Researcher: The target is an integrative and conjugative element protein from Lactobacillales: MQTFNYDDFKNEKGIVSFSEAEQIYSSLLNSSNQLDKEFQEEWTTFVLLCVEYASARGKWLTLSREEKLTSDESRTVTHNKVIYQLKILKGLASEQGNDVAWFEKFNDDRKRIGDFACYVAYIYALNAR

The starting binder is a nanobody: EVQLLESGGGEVQPGGSLRLSCAASGFRVRFSFLSWYRQAPGKQREWVSTIYVDGITLYAESVKGRFTISRDNAKNTLYLQMSSLRAEDTAVYYCAKHYFGFDPDDLSNVSWGQGTLVTVKP

Co-folded model of the target and the binder:
């Protein structure tokens, strides 16, 4: 069961809307389908890291203010892992001559990447049913 | 398929130097989290050093200042330059590729090489 609510994501003053996340995801999926086996494996890793981040973020959102100050490590660690993995995907795609405009849409913004990771986790959960 | 092949081990006197190599295939070292681990006789495998995808390097406290991790992206090879070797550095050294980002304690989400033996004589 997912621990985050995607509706909260689209109601925030966010950098990535549901529609924008869908566009980025579709571009990534097309790149994944056209790229080598190494990219496919790192894509699978990215999806699973997004699930871990979304779970950690969902748990973190249920904490009291005081608990949030002392219990943020898992969310931050998984957030950083997602960011590094996204950079790996961008590097692999770029080296194979593919368009990486989708990566530029994040403007190197941690919040935009995190919001996108939650979208990816949501799609993963839908496909796993 | 991912493969990691270590070489460069051998016998050395205390204070000596060795360079270990890890030839990789099936993935690009340039875009990977890569580590060296070691396992002394009768002990658990322990983390030695890691190089990040962006080139940042980390070292276990016991080897800082004596060991240098590096990579050659053109040769798709990871290196460990060891200097000022001590008896406690005697171990089988393993090259490792991490899958879920870097975590030195995660030994299960890693592709391992076969290892290369380093012996530092008393």

How does it sit?

Modeller: Structures and outcomes here are computed, not measured, and each effect on binding reflects how a structure prediction model rates the interface. Numbering is sequential along each chain, not by an antibody scheme.

The site is mostly helical. In the binder's CDR1, Phe27 and Arg28 meet an acidic patch around target Glu38, and Phe31 lies against a helix. Binder Phe33 and the CDR2 residues Tyr52, Val53 and Asp54 gather around target Tyr84 and Ile88. In CDR3, Lys97 pairs with target Glu42, while Phe100 rests against target Thr45, Leu48 and Leu49 and makes a backbone hydrogen bond to Lys81.

Researcher: Binder Tyr52 rests against target Tyr84. What does Tyr52→Ile do?

Modeller: Predicted affinity falls sharply from the starting design, and the variant has no reliable placement. A branched aliphatic side chain probably cannot replace the contact between two rings.

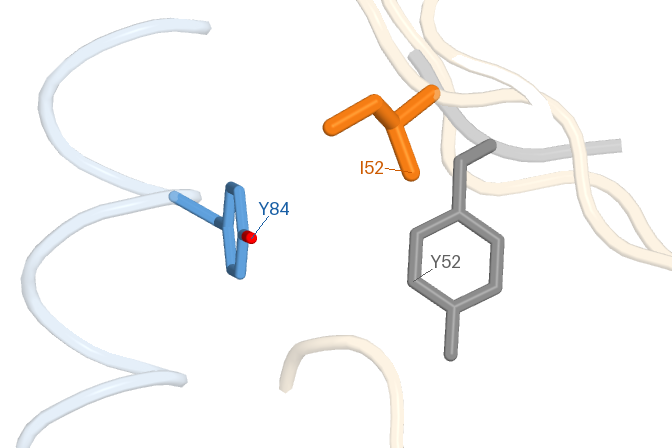
Tyr52→Ile beside target Tyr84, with the old side chain gray, the new one orange and target residues blue. In every panel, a dashed line is a polar contact in that particular model; the text counts only contacts that most of the models share.

Researcher: Binder Asp54 touches and hydrogen-bonds to the same tyrosine. What about Asp54→Trp?

Modeller: It scores far below the start, with no trustworthy pose. The loss of the hydrogen-bonding carboxylate and the added bulk may both contribute.

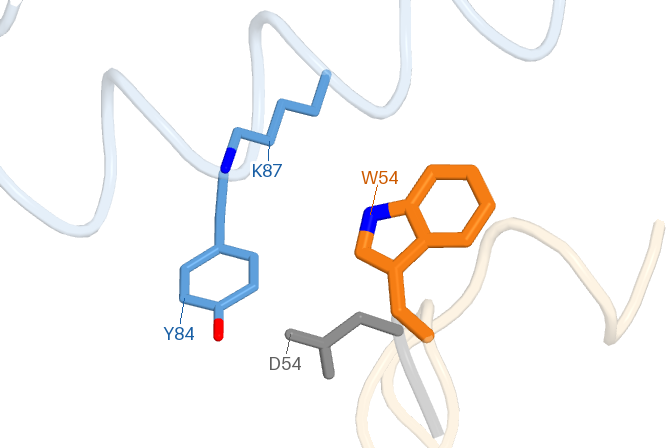
Asp54→Trp laid onto the earlier design's pose, with target Tyr84 and Lys87.

Researcher: And Tyr52→Leu, replacing the ring that meets target Tyr84?

Modeller: That variant is far inferior to the start by the score, and its position is uncertain. Leucine branches differently from isoleucine, but it too lacks the flat face this contact seems to need.

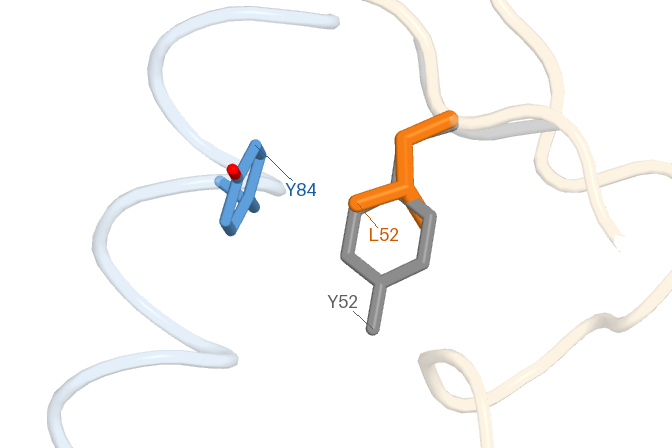
Tyr52→Leu overlaid on the earlier design's pose, next to target Tyr84.

Researcher: Binder Arg28 forms salt bridges with target Asp36, Glu38 and Glu95. It also lies against Glu38 and Leu92, with a backbone hydrogen bond to Glu38. How does Arg28→Asn fare?

Modeller: Predicted binding is greatly reduced from the start. No dependable pose emerges, plausibly because a short, neutral amide cannot bridge the clustered acids.

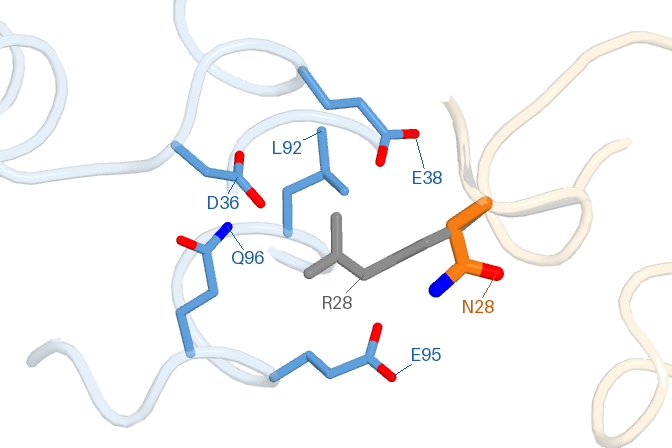
Arg28→Asn laid onto the earlier design's pose, among target Asp36, Glu38, Leu92, Glu95 and Gln96.

Researcher: What happens with Asp54→Glu, at the hydrogen bond to target Tyr84?

Modeller: It scores far below the start, and its contacts cannot be assigned with confidence. The charge is retained, so the extra methylene may put the carboxylate out of position.

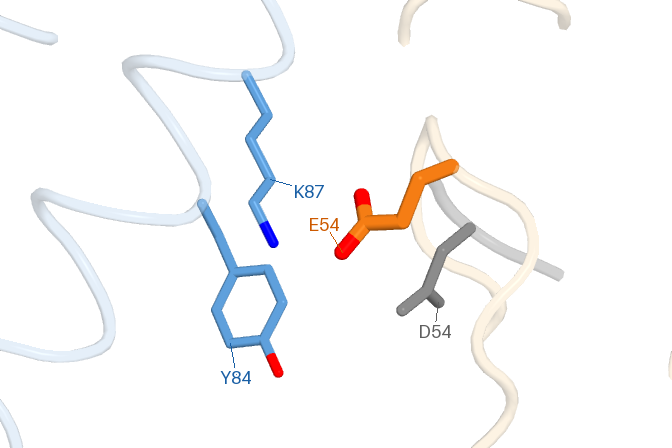
Asp54→Glu with target Tyr84 and Lys87.

Researcher: Binder Arg30 only grazes target Glu95. What does Arg30→Asn give?

Modeller: Predicted affinity rises, making this the best design so far, and Asn30 is carried forward. It also just brushes Glu95, so the contacts do not explain the gain.

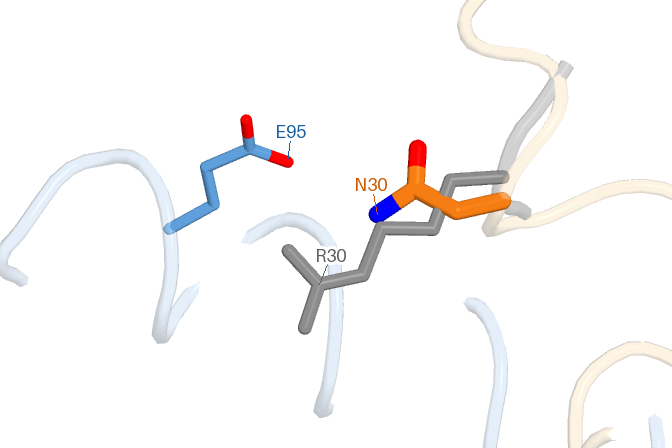
Arg30→Asn near target Glu95.

Researcher: Binder Tyr99 has no consistent contact with the target. What about Tyr99→Arg?

Modeller: This scores above the Asn30 design, so the best design so far now carries both edits. Arg99 lightly touches target Thr44, Thr45, Leu48 and Gln85. Its long, flexible side chain may reach polar groups that tyrosine misses, though such faint contacts are thin evidence.

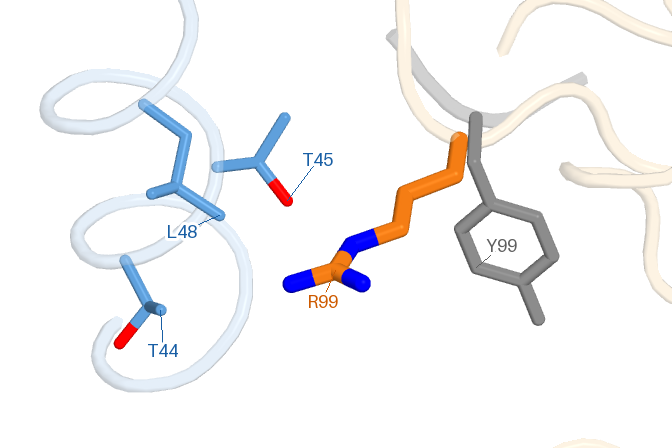
Tyr99→Arg with target Thr44, Thr45 and Leu48.

Researcher: How does Arg28→Gln do, where arginine bridges the target's acidic patch?

Modeller: It is far inferior by the score to the best design so far and cannot be placed reliably. Glutamine is longer than asparagine but still neutral, so lost salt bridges are a likely cause.

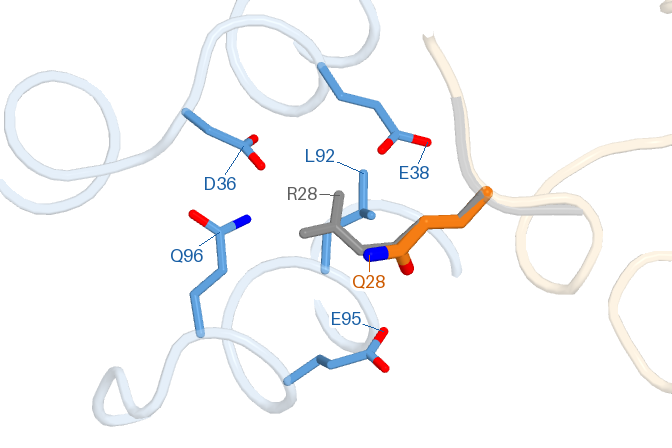
Arg28→Gln overlaid on the earlier design's pose, with target Asp36, Glu38, Leu92, Glu95 and Gln96.

Researcher: And Tyr52→Val, at the ring contact with target Tyr84?

Modeller: Predicted affinity falls steeply. Val52 only skims Tyr84, and is probably too small to cover the surface that tyrosine does.

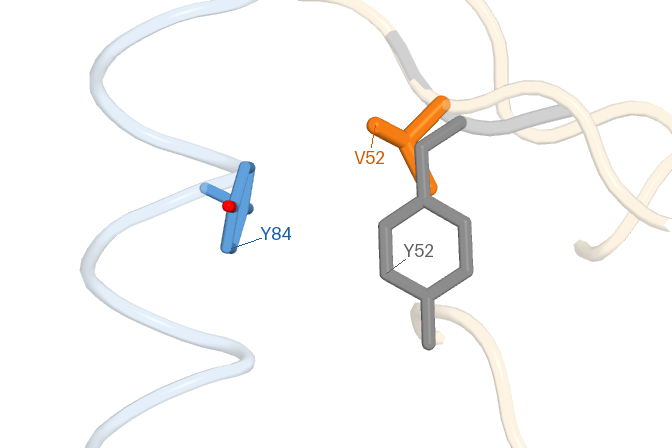
Tyr52→Val beside target Tyr84.

Researcher: Binder Phe31 lies over target Gly91, Leu92 and Glu95. What comes of Phe31→Asn?

Modeller: The variant scores far below the best design so far, without a convincing pose. Glycine leaves an open patch on a helix that suits a flat ring, and a small polar amide probably fills it poorly.

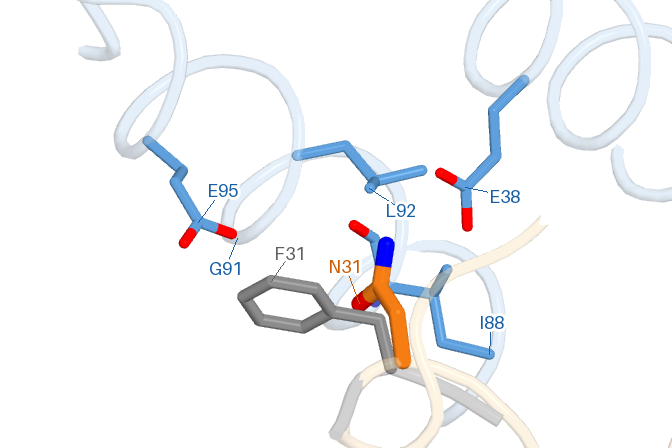
Phe31→Asn laid onto the earlier design's pose, with target Glu38, Ile88, Gly91, Leu92 and Glu95.

Researcher: What about Arg28→Lys, at the salt bridges to target Asp36, Glu38 and Glu95?

Modeller: Predicted binding is greatly reduced, and the pose is uncertain. Positive charge alone appears insufficient. Arginine's broad guanidinium group can engage several acids at once, in a geometry that lysine's single amine may not match.

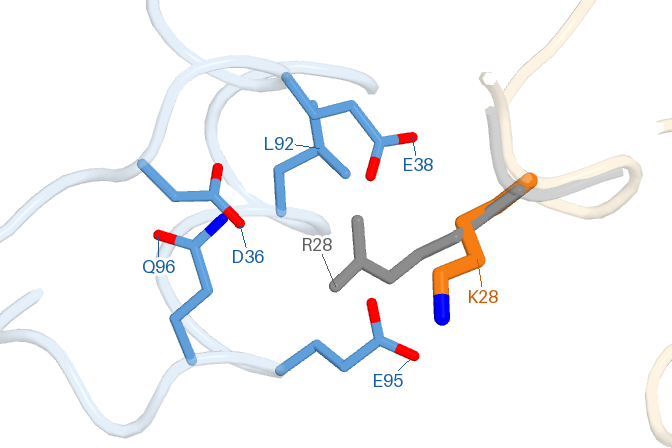
Arg28→Lys among target Asp36, Glu38, Leu92, Glu95 and Gln96.

Researcher: Binder Phe27 leans on target Glu38. What does Phe27→Tyr do?

Modeller: Predicted binding is essentially unchanged, and Phe27 stays. Tyr27 makes only glancing contact with Glu38, which suggests that close packing here matters little.

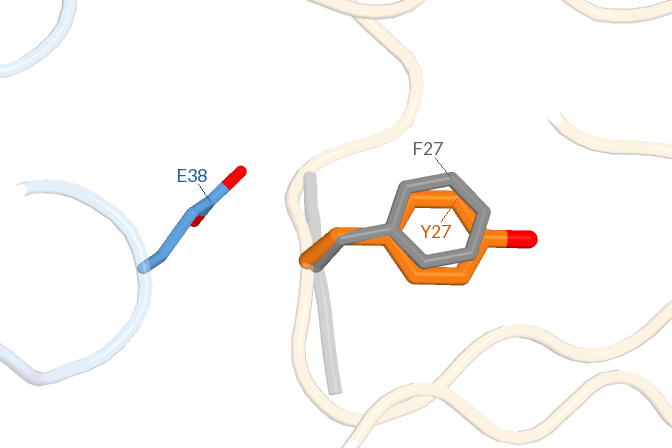
Phe27→Tyr beside target Glu38.

Researcher: Binder Arg99 brushes target Thr44, Thr45, Leu48 and Gln85. How does Arg99→Glu compare?

Modeller: By the score it is far inferior, and it has no reliable placement. Neutral tyrosine is compatible with the starting pose, so the negative charge may be the trouble, perhaps through repulsion from target Glu42.

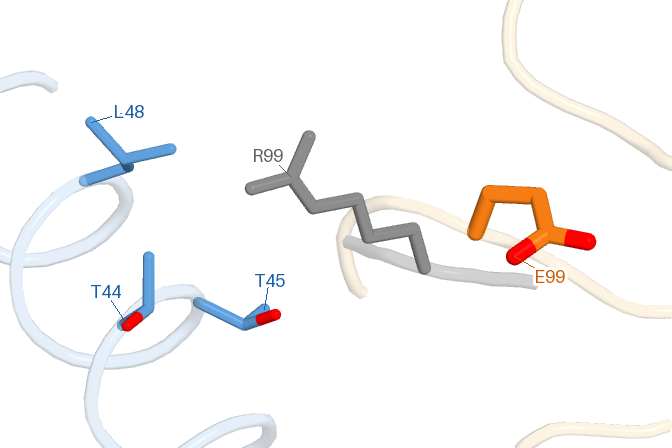
Arg99→Glu with target Thr44, Thr45 and Leu48.

Researcher: Binder Lys97 forms a salt bridge with target Glu42. And Lys97→His?

Modeller: Predicted affinity falls a long way, leaving no dependable pose. Histidine is shorter and mostly uncharged at neutral pH, so it probably cannot keep the bridge.

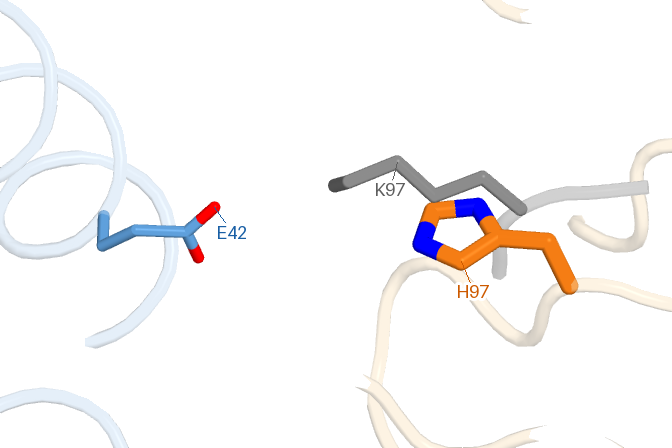
Lys97→His beside target Glu42.

Researcher: What does Phe31→Arg do, where the ring covers target Gly91, Leu92 and Glu95?

Modeller: It scores far below the best design so far, and its placement is unclear. Although target acids are nearby, this result and the asparagine one suggest that the spot needs a hydrophobic side chain.

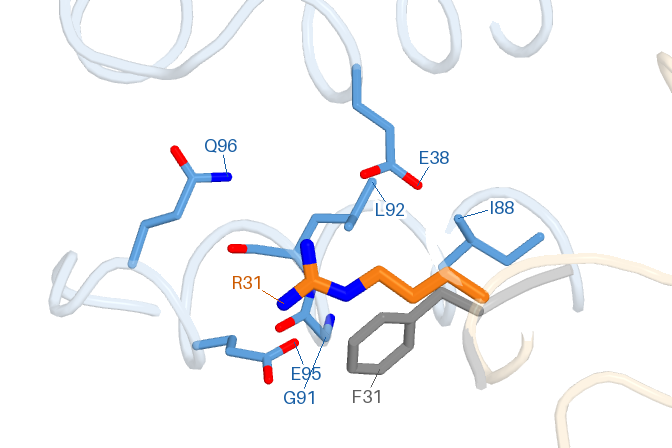
Phe31→Arg overlaid on the earlier design's pose, with target Glu38, Ile88, Gly91, Leu92, Glu95 and Gln96.

Researcher: And Tyr52→Phe, which removes the hydroxyl from the ring against target Tyr84?

Modeller: Predicted binding is sharply reduced. Phe52 still sits against Tyr84, so the contacts do not account for the loss. Every replacement tried here lacks the hydroxyl, which suggests that it matters and that a ring alone is not enough.

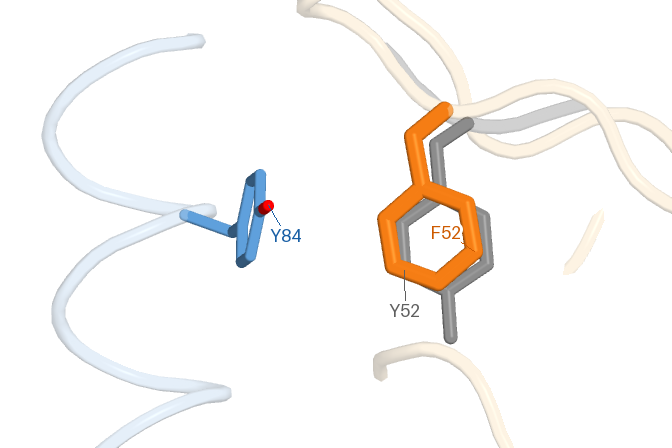
Tyr52→Phe beside target Tyr84.

Researcher: In the best design so far, binder Val53 rests against target Ile88. What about Val53→Pro?

Modeller: That variant is superior by the score, and Pro53 is kept. It rests against Ile88 too, so no new contact explains the gain. Proline may hold CDR2 in a suitable shape while preserving the nonpolar contact.

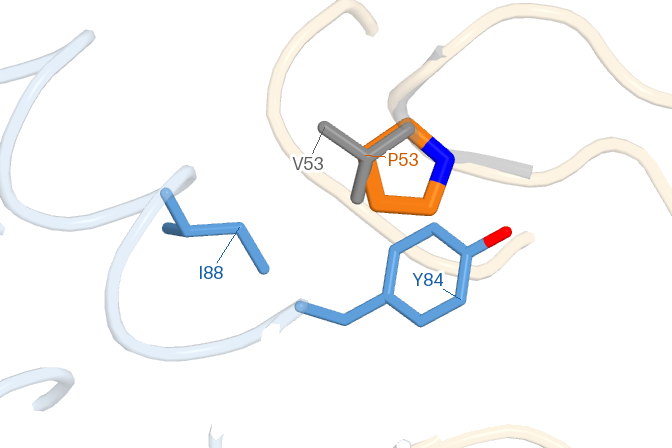
Val53→Pro with target Tyr84 and Ile88.

Researcher: Which design is best overall?

Modeller: The one carrying Arg30→Asn/Val53→Pro/Tyr99→Arg: EVQLLESGGGEVQPGGSLRLSCAASGFRVNFSFLSWYRQAPGKQREWVSTIYPDGITLYAESVKGRFTISRDNAKNTLYLQMSSLRAEDTAVYYCAKHRFGFDPDDLSNVSWGQGTLVTVKP

It scores far above the start, and its predicted interface is moderately confident. In this complex, binder Arg99 hydrogen-bonds to target Thr45.

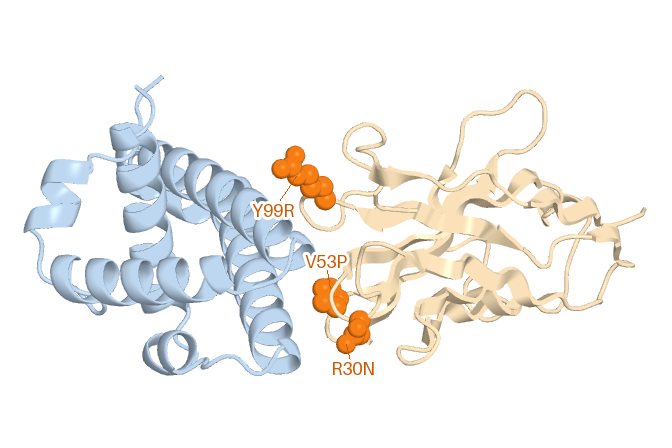
The whole final complex, with the target pale blue, the binder pale orange and the side chains that differ from the start as orange spheres.

Researcher: So what does this target want from a binder?

Modeller: The predictions favor positive residues facing its acids: binder Arg28 at target Asp36, Glu38 and Glu95, and binder Lys97 at target Glu42. They also favor the hydrophobic ring of binder Phe31 over target Gly91 and Leu92, and binder Tyr52 and the short carboxylate of Asp54 against target Tyr84. Binder Phe33 and Phe100 add aromatic packing, though no variant tests them.

Around that core, the preferred binder residues are asparagine at 30, proline at 53 and arginine at 99, while 27 accepts phenylalanine or tyrosine. The predictions argue against polar or charged replacements at 31, an acid at 99, histidine at 97, aliphatic residues at 52 and longer side chains at 54. Even the conservative edits Arg28→Lys, Tyr52→Phe and Asp54→Glu greatly reduce predicted binding, so these positions appear to need a particular shape and hydrogen-bonding pattern as well as a suitable charge or ring.